The starting design is a 72-residue helical minibinder that rests its second and third helices against a DUF1801 domain-containing protein from Enterococcus.

Target sequence: MYLHADNIDEYIELSYDSELLRKVIQIISSCFPKESPRYFDNGRTFSGIAFGKNPIPTADYEEAGLINIASQKSNISIYFYQFVNGENVFDDYVSRFPKSSVGKGCLRIKNVDFLEKHNEALASAIQSLDK

Starting binder: MLNEKQEETKRYMVEELGISEQMALNLLQFAFFAMDTEPEENLIKMIREILIDRGYSYSQEELKEIYDYLFN

This is the structural model for those sequences.
Amino acid sequence: MYLHADNIDEYIELSYDSELLRKVIQIISSCFPKESPRYFDNGRTFSGIAFGKNPIPTADYEEAGLINIASQKSNISIYFYQFVNGENVFDDYVSRFPKSSVGKGCLRIKNVDFLEKHNEALASAIQSLDK
Amino acid sequence: MLNEKQEETKRYMVEELGISEQMALNLLQFAFFAMDTEPEENLIKMIREILIDRGYSYSQEELKEIYDYLFN
């Protein structure tokens, strides 16, 4: 879902769940110690918070990251954008999460209780990224 | 980098529709981030808008086929 904001603080405030989003940002930030979270809004198709470098930068997604956080209608989604031999790195971790919470390169987090229960698995998936 | 399905989709857009390779990669990236976020009709409309901004104009039938390659 595209959620228009002017900056990261406004994006968090308008998000599905501000407390959850702050916690997710904090977890991912701990794995990217040399950079601050980047707000990315391409004006039409995507807005979110990005870390790292997009391995396949294209015109509308140049500012996307290696990992991206997006606010959806009913969840906070984490997009893992790293591939090895055409396979998404996150695919090795999908079995550690409920089937309803995973998609192609994507983890959907519905609330803080889910995040707390699956914190260790999420941290492992983030650490597997070649930063 | 691309799996076989993504390569087939790129080839279709480039070779059959005359879309540039860079625009085809942009659409593949759009599909990655947009999967399961919007109804089909909205995703097709977004595809049309992305393409029009780059000077491409396709029929509704052609836009539906691009959508099917990208999302199915």

On helix 2, Phe32 and Phe33 settle into an aromatic patch that includes the target's Phe46, Tyr61, Tyr79, Tyr81 and Phe83, while Asn26 and Gln29 hydrogen-bond to the target loop around Thr58. From helix 3, Asp53 and Arg54 form salt bridges with target Arg44 and Asp60, respectively.

Every structure and outcome here is computed, not measured in an experiment. Each variant is built on, and compared with, the best design so far: the incumbent.

## Positions 1, 33 and 35

Would you keep the M1P+F33M+M35E variant or drop it? Drop it; predicted binding suffers. Met33 retains most of the phenylalanine's neighbours but loses target Ala64. Glu35 leans on target Lys104, and position 1 stays peripheral. Elsewhere, binder Gln29 loses hydrogen bonds to target Ile56 and Tyr81. A flexible chain may fill the aromatic pocket less well than a ring, though any of the swaps could contribute.

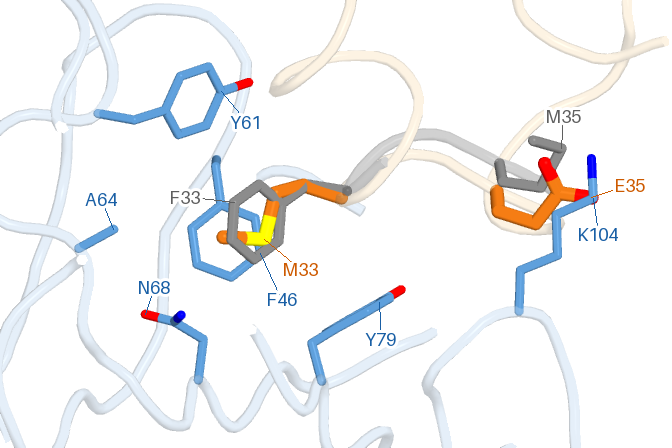
F33M and M35E, with old side chains in gray, new ones in orange, and target residues including Phe46, Tyr61, Tyr79 and Lys104 in blue. Only one of the repeated predictions is pictured each time, with dashes for its possible hydrogen bonds; only those that persist from model to model count as bonds in the text.

## Positions 32, 33 and 38

True or false: F32L+F33Y+E38H makes a weaker binder. True, it is predicted to be weaker. Leu32 still meets target Tyr79 and Tyr81 but no longer reaches Phe83 or Gly105. Tyr33 hydrogen-bonds to target Asn68 and loses Ala64, while His38 finds no lasting partner. The new hydrogen bond may be poor payment for the lost packing.

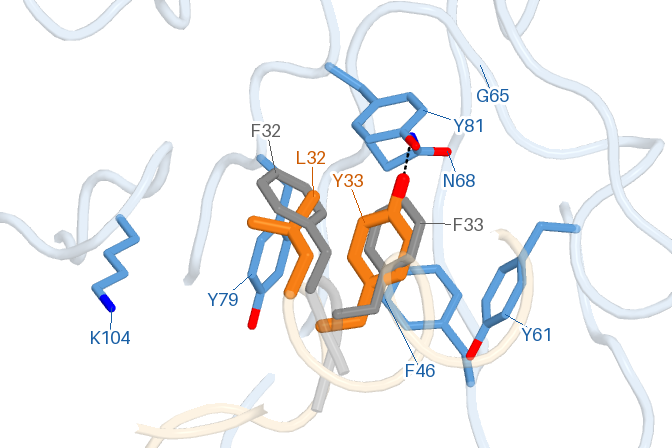
F33Y and F32L near target Phe46, Tyr61, Asn68, Tyr79 and Tyr81.

## Positions 13, 19 and 52

Would you expect M13L+I19M+I52S to destabilise the complex? No, its modelled stability stays about the same. These binder positions, in helix 1, a loop and helix 3, make no steady contact with the target before or after, which probably explains the indifference. The starting design remains the incumbent.

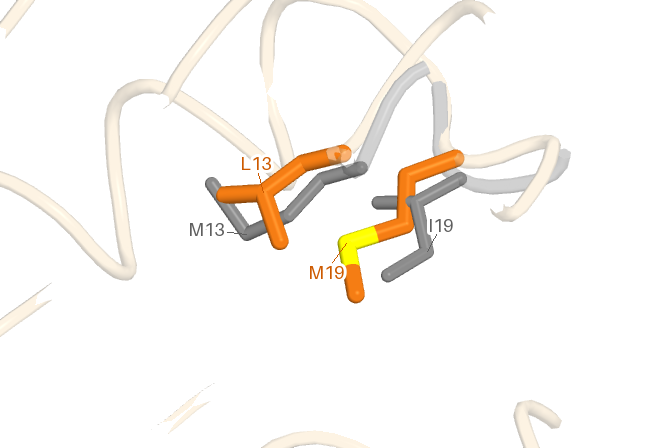
M13L and I19M, with no target residue close enough to draw.

## Positions 25, 33 and 37

What would you expect from L25A+F33L+T37P? Expect weaker binding, according to the prediction. Leu33 keeps the target's aromatic neighbours but gives up Ala64, Asn68 and the backbone hydrogen bond to Tyr79. Binder Gln29 again loses hydrogen bonds. Positions 25 and 37 only graze the target to begin with, so the missing ring is a plausible, unproven cause.

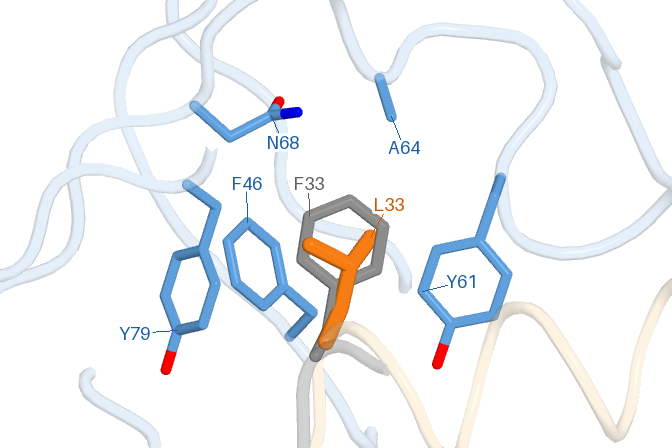
F33L among target Phe46, Tyr61, Ala64, Asn68 and Tyr79.

## Position 35

Which direction does binding move with M35Y? Nowhere; the prediction stays essentially flat. In the loop after helix 2, Tyr35 lies against target Lys104, which methionine only brushes, and binder Asp36 gains a salt bridge to target Arg108. Added contacts do not guarantee a better design, and the swap is set aside.

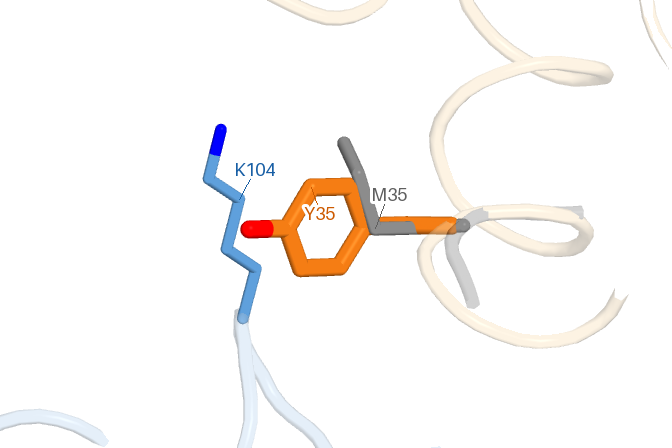
M35Y beside target Lys104.

## Positions 29, 38 and 69

Would you keep Q29M+E38Y+Y69R or drop it? Keep it; predicted binding improves, and all three swaps enter the incumbent. Met29 gives up glutamine's hydrogen bonds to target Asn54, Ile56, Thr58 and Tyr81, yet still nestles against Tyr61 and Tyr81. A nonpolar chain may suit those rings, since it costs less to remove from water than an amide. However, Tyr38 also gains a hydrogen bond to the backbone of target Tyr2, so the credit cannot be assigned. Arg69, on helix 4, has no steady target partner.

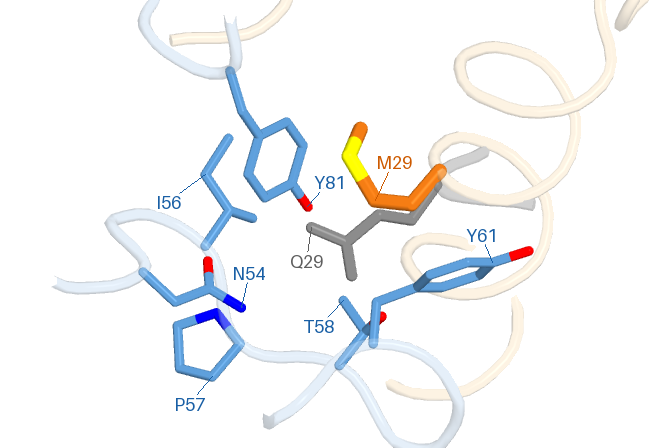
Q29M with target Asn54, Ile56, Thr58, Tyr61 and Tyr81.

## Positions 26, 30 and 36

True or false: N26R+F30Y+D36S weakens binding. True, and the predicted loss is large. In the incumbent, Asn26 hydrogen-bonds to the target's Thr58–Asp60 loop, Phe30 rests on target Thr45 and Tyr61, and Asp36 skims target Arg108. The variant cannot be placed reliably, so there are no new contacts to read. Crowding by the long arginine is only a guess.

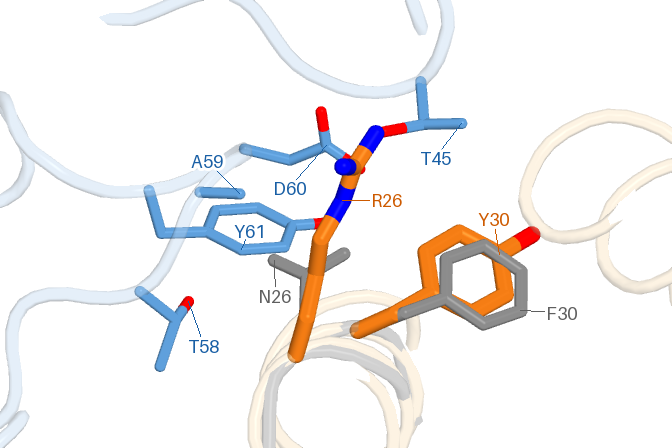
N26R and F30Y, laid onto the earlier design's pose, near target Thr45, Thr58, Asp60 and Tyr61.

## Positions 26, 53 and 54

Would you expect N26E+D53S+R54K to destabilise the complex? Yes, the modelled complex is less stable. Glu26 keeps most of asparagine's hydrogen bonds but brings a negative charge close to target Asp60. On helix 3, Ser53 reduces the salt bridge with target Arg44 to a hydrogen bond, and Lys54 lets go of target Asp60. Poorer charge pairing is a reasonable reading, though this variant cannot separate the swaps.

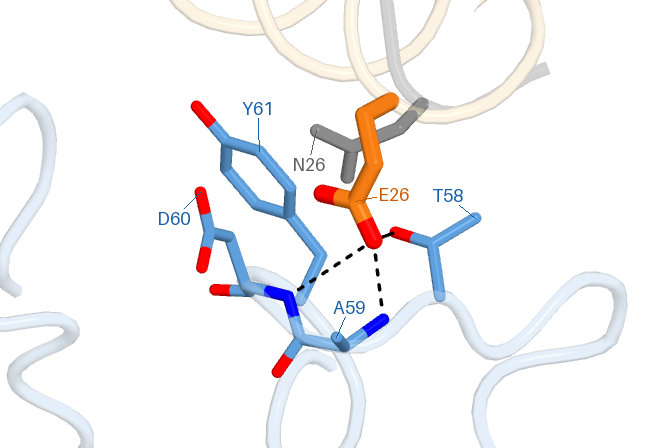
N26E beside target Thr58, Ala59, Asp60 and Tyr61.

## Positions 1, 32 and 33

What would you expect if M1R+F32L+F33W were applied? Expect much weaker binding; the prediction finds no dependable arrangement of the complex. Binder Met1 is marginal, whereas Phe32 and Phe33 sit among the target's aromatic rings. Shrinking one while enlarging the other may spoil the fit, but no contacts confirm it.

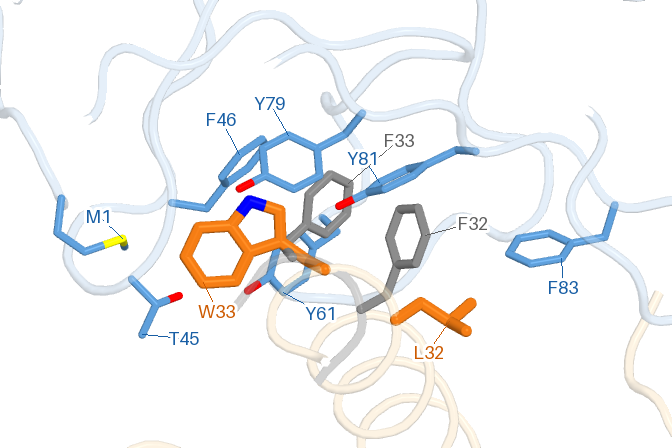
F33W and F32L with target Phe46, Tyr61, Tyr79, Tyr81 and Phe83.

## Position 32

Which direction does binding move with F32Y? Sharply downward, in the prediction. Tyr32 stays against target Tyr79 and Tyr81 and hydrogen-bonds to the backbone of Phe80 and Gly105, but loses its packing with Phe83 and Gly105. Binder Phe33 also slips off target Tyr81. An added hydroxyl is the only change, suggesting that this site has little tolerance for extra length or polarity.

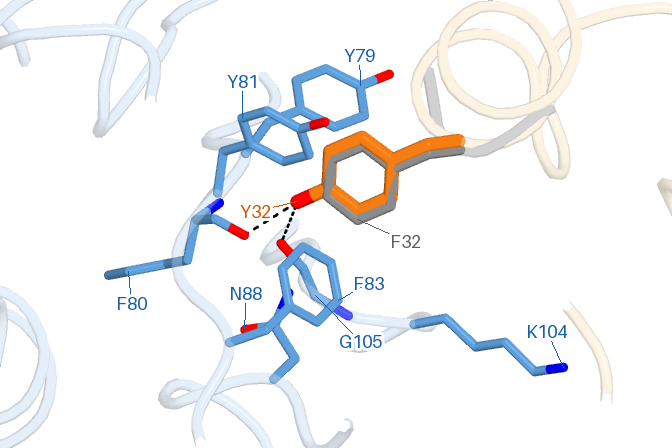
F32Y among target Tyr79, Phe80, Tyr81, Phe83 and Gly105.

## Position 26

Would you keep N26E on its own or drop it? Drop it; computed binding suffers. Glu26 still hydrogen-bonds to target Thr58 and the loop backbone, but the bond to the side chain of target Asp60 gives way to a close approach of like charges. Binder Phe32 also loses target Phe83 and Gly105. Repulsion is the likely trouble, and it needs no help from swaps on helix 3.

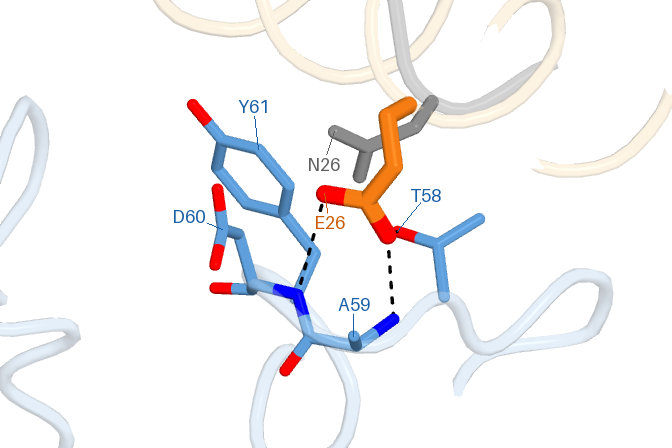
N26E with target Thr58, Ala59, Asp60 and Tyr61.

## Position 46

True or false: M46Q makes a weaker binder. False, it is predicted to be stronger, and Gln46 joins the incumbent. Both old and new side chains rest on target Thr45 from helix 3, and binder Met35 loses its contact with target Lys104. The contacts do not explain this gain.

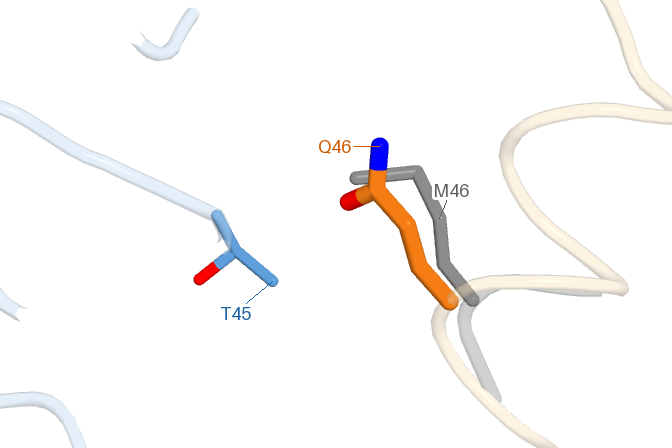
M46Q next to target Thr45.

## Positions 10, 35 and 54

Would you expect K10S+M35Y+R54T to destabilise the complex? No, it is predicted to be stabilised, and the variant becomes the incumbent. Tyr35 lies against target Lys104, where a ring can cover the lysine's hydrocarbon stem, and binder Ile50 gains target Arg44. Ser10 has no steady target contact, while Thr54 abandons the salt bridge to target Asp60, which is evidently dispensable here. M35Y alone is neutral in the starting design, so the gain may depend on its companions or on the changed background.

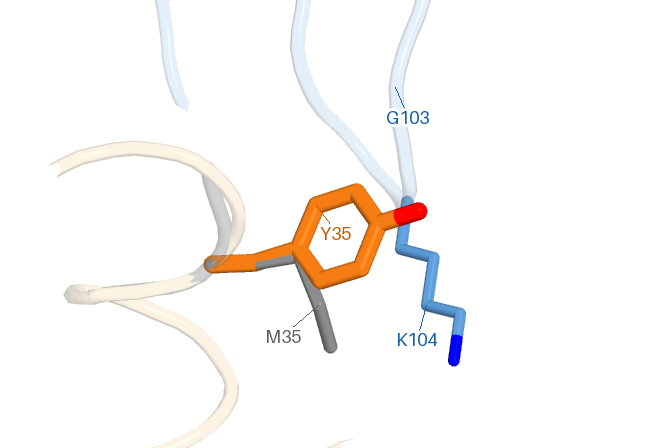
M35Y near target Gly103 and Lys104.

## Position 25

What would you expect from L25Y? Expect far weaker binding, going by the prediction. In the incumbent, Leu25 on helix 2 touches target Ile56 and Thr58. Tyrosine keeps only Thr58, and neighbouring binder Asn26 loses its hydrogen bond to the backbone of target Ala59. The bulkier ring probably disturbs the seating of this loop.

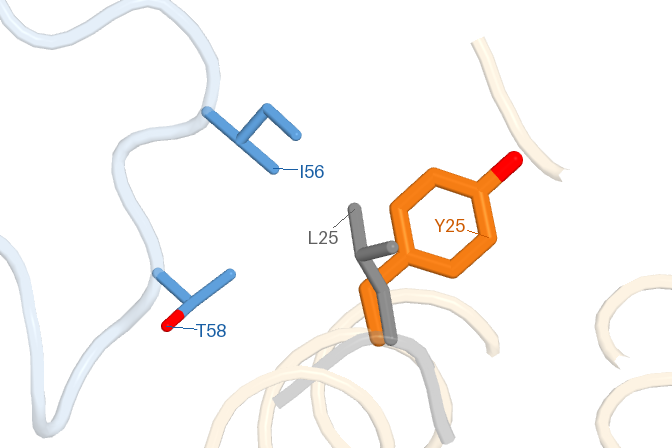
L25Y beside target Ile56 and Thr58.

## Position 29

Which direction does binding move with M29K? Steeply downward in the prediction, which yields no trustworthy placement. Binder Met29 sits among target Ile56, Tyr61 and Tyr81. This site accepts neutral glutamine as well as methionine, so the likely problem is burying a charge.

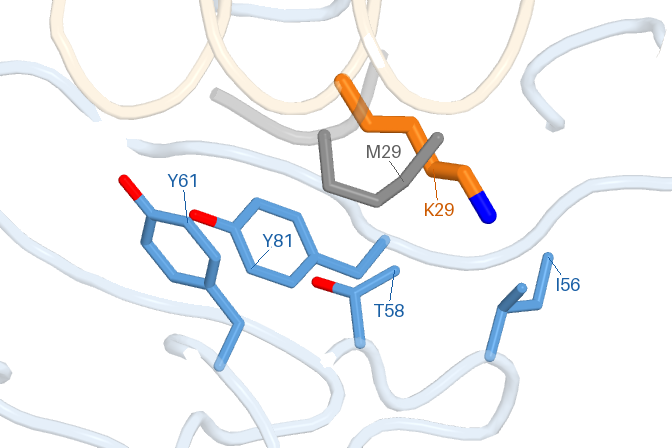
M29K with target Ile56, Thr58, Tyr61 and Tyr81.

## Position 32 again

Would you keep F32H or drop it? Drop it; predicted binding suffers badly. His32 holds only target Tyr81, losing Tyr79, Phe83 and Gly105. Binder Phe33 also loses its backbone hydrogen bond to target Tyr79, and new contacts from binder Tyr35 do not compensate. A smaller, more polar ring apparently cannot stand in for phenylalanine.

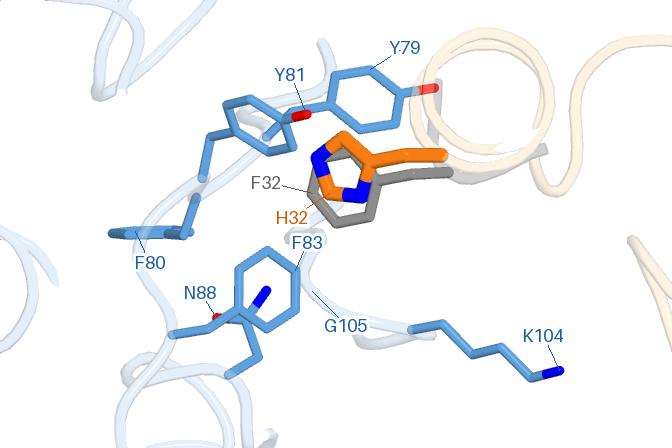
F32H among target Tyr79, Tyr81, Phe83 and Gly105.

## Positions 25, 33 and 53

True or false: L25I+F33L+D53E weakens binding. True, modelled binding is much weaker. Ile25 loses target Ile56, and Leu33 loses target Ala64 and Tyr81. Glu53 preserves the salt bridge to target Arg44 but carries its charge near Asp60. Each swap looks conservative, yet their separate mismatches may add up.

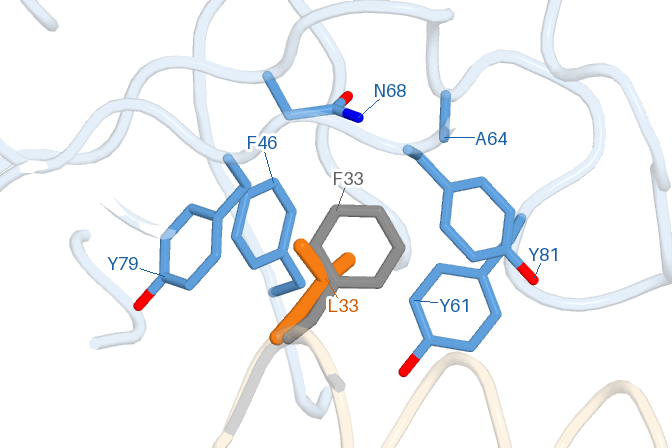
F33L with target Phe46, Tyr61, Ala64, Asn68, Tyr79 and Tyr81.

## Positions 26, 35 and 37

Would you expect N26E+Y35A+T37S to destabilise the complex? Yes, it is predicted to be greatly destabilised. Glu26 again sits close to the negative charge of target Asp60. Ala35 loses target Lys104, though its backbone hydrogen-bonds to Tyr79, and Ser37 meets target Met1. N26E is already unfavourable alone, and removing the binder's tyrosine may deepen the loss.

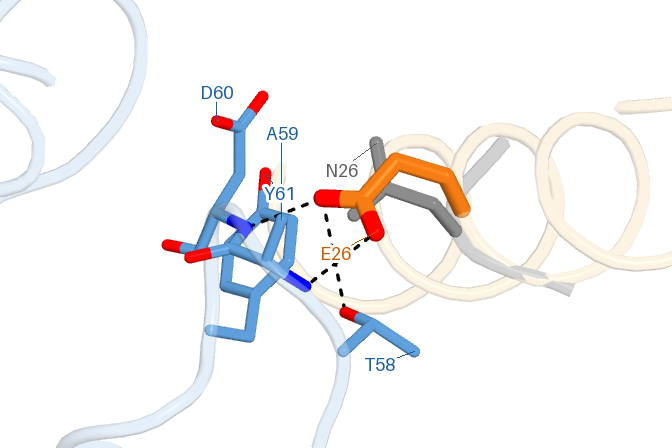
N26E near target Thr58, Ala59, Asp60 and Tyr61.

## What the target wants

The best design carries K10S+Q29M+M35Y+E38Y+M46Q+R54T+Y69R. It has a confidently modelled interface and is predicted to bind far better than the start.

Final binder: MLNEKQEETSRYMVEELGISEQMALNLLMFAFFAYDTYPEENLIKQIREILIDTGYSYSQEELKEIYDRLFN

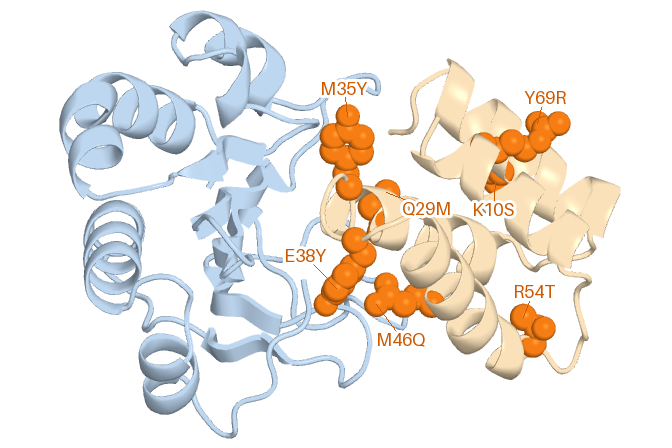
The whole final complex, with the target in pale blue, the binder in pale orange, and side chains that differ from the start as orange spheres.

The predictions favour an interface carried by binder helix 2, with phenylalanines at 32 and 33 against the target's aromatic patch. The evidence is direct for Phe32, whereas Phe33 is only ever replaced alongside other swaps, always for the worse. Around them, the predictions favour leucine at 25 against target Ile56, neutral asparagine at 26 to hydrogen-bond with the target's Thr58–Asp60 loop, and an uncharged chain such as methionine at 29.

At the edges, the favoured design sets Tyr35 on target Lys104 and Gln46 on target Thr45, and pairs Asp36 and Asp53 with target Arg108 and Arg44. Binder position 54 needs no salt bridge. The predictions argue against a bulky ring at 25, a negative charge at 26, a positive charge at 29 and a polar ring at 32, even one that adds hydrogen bonds.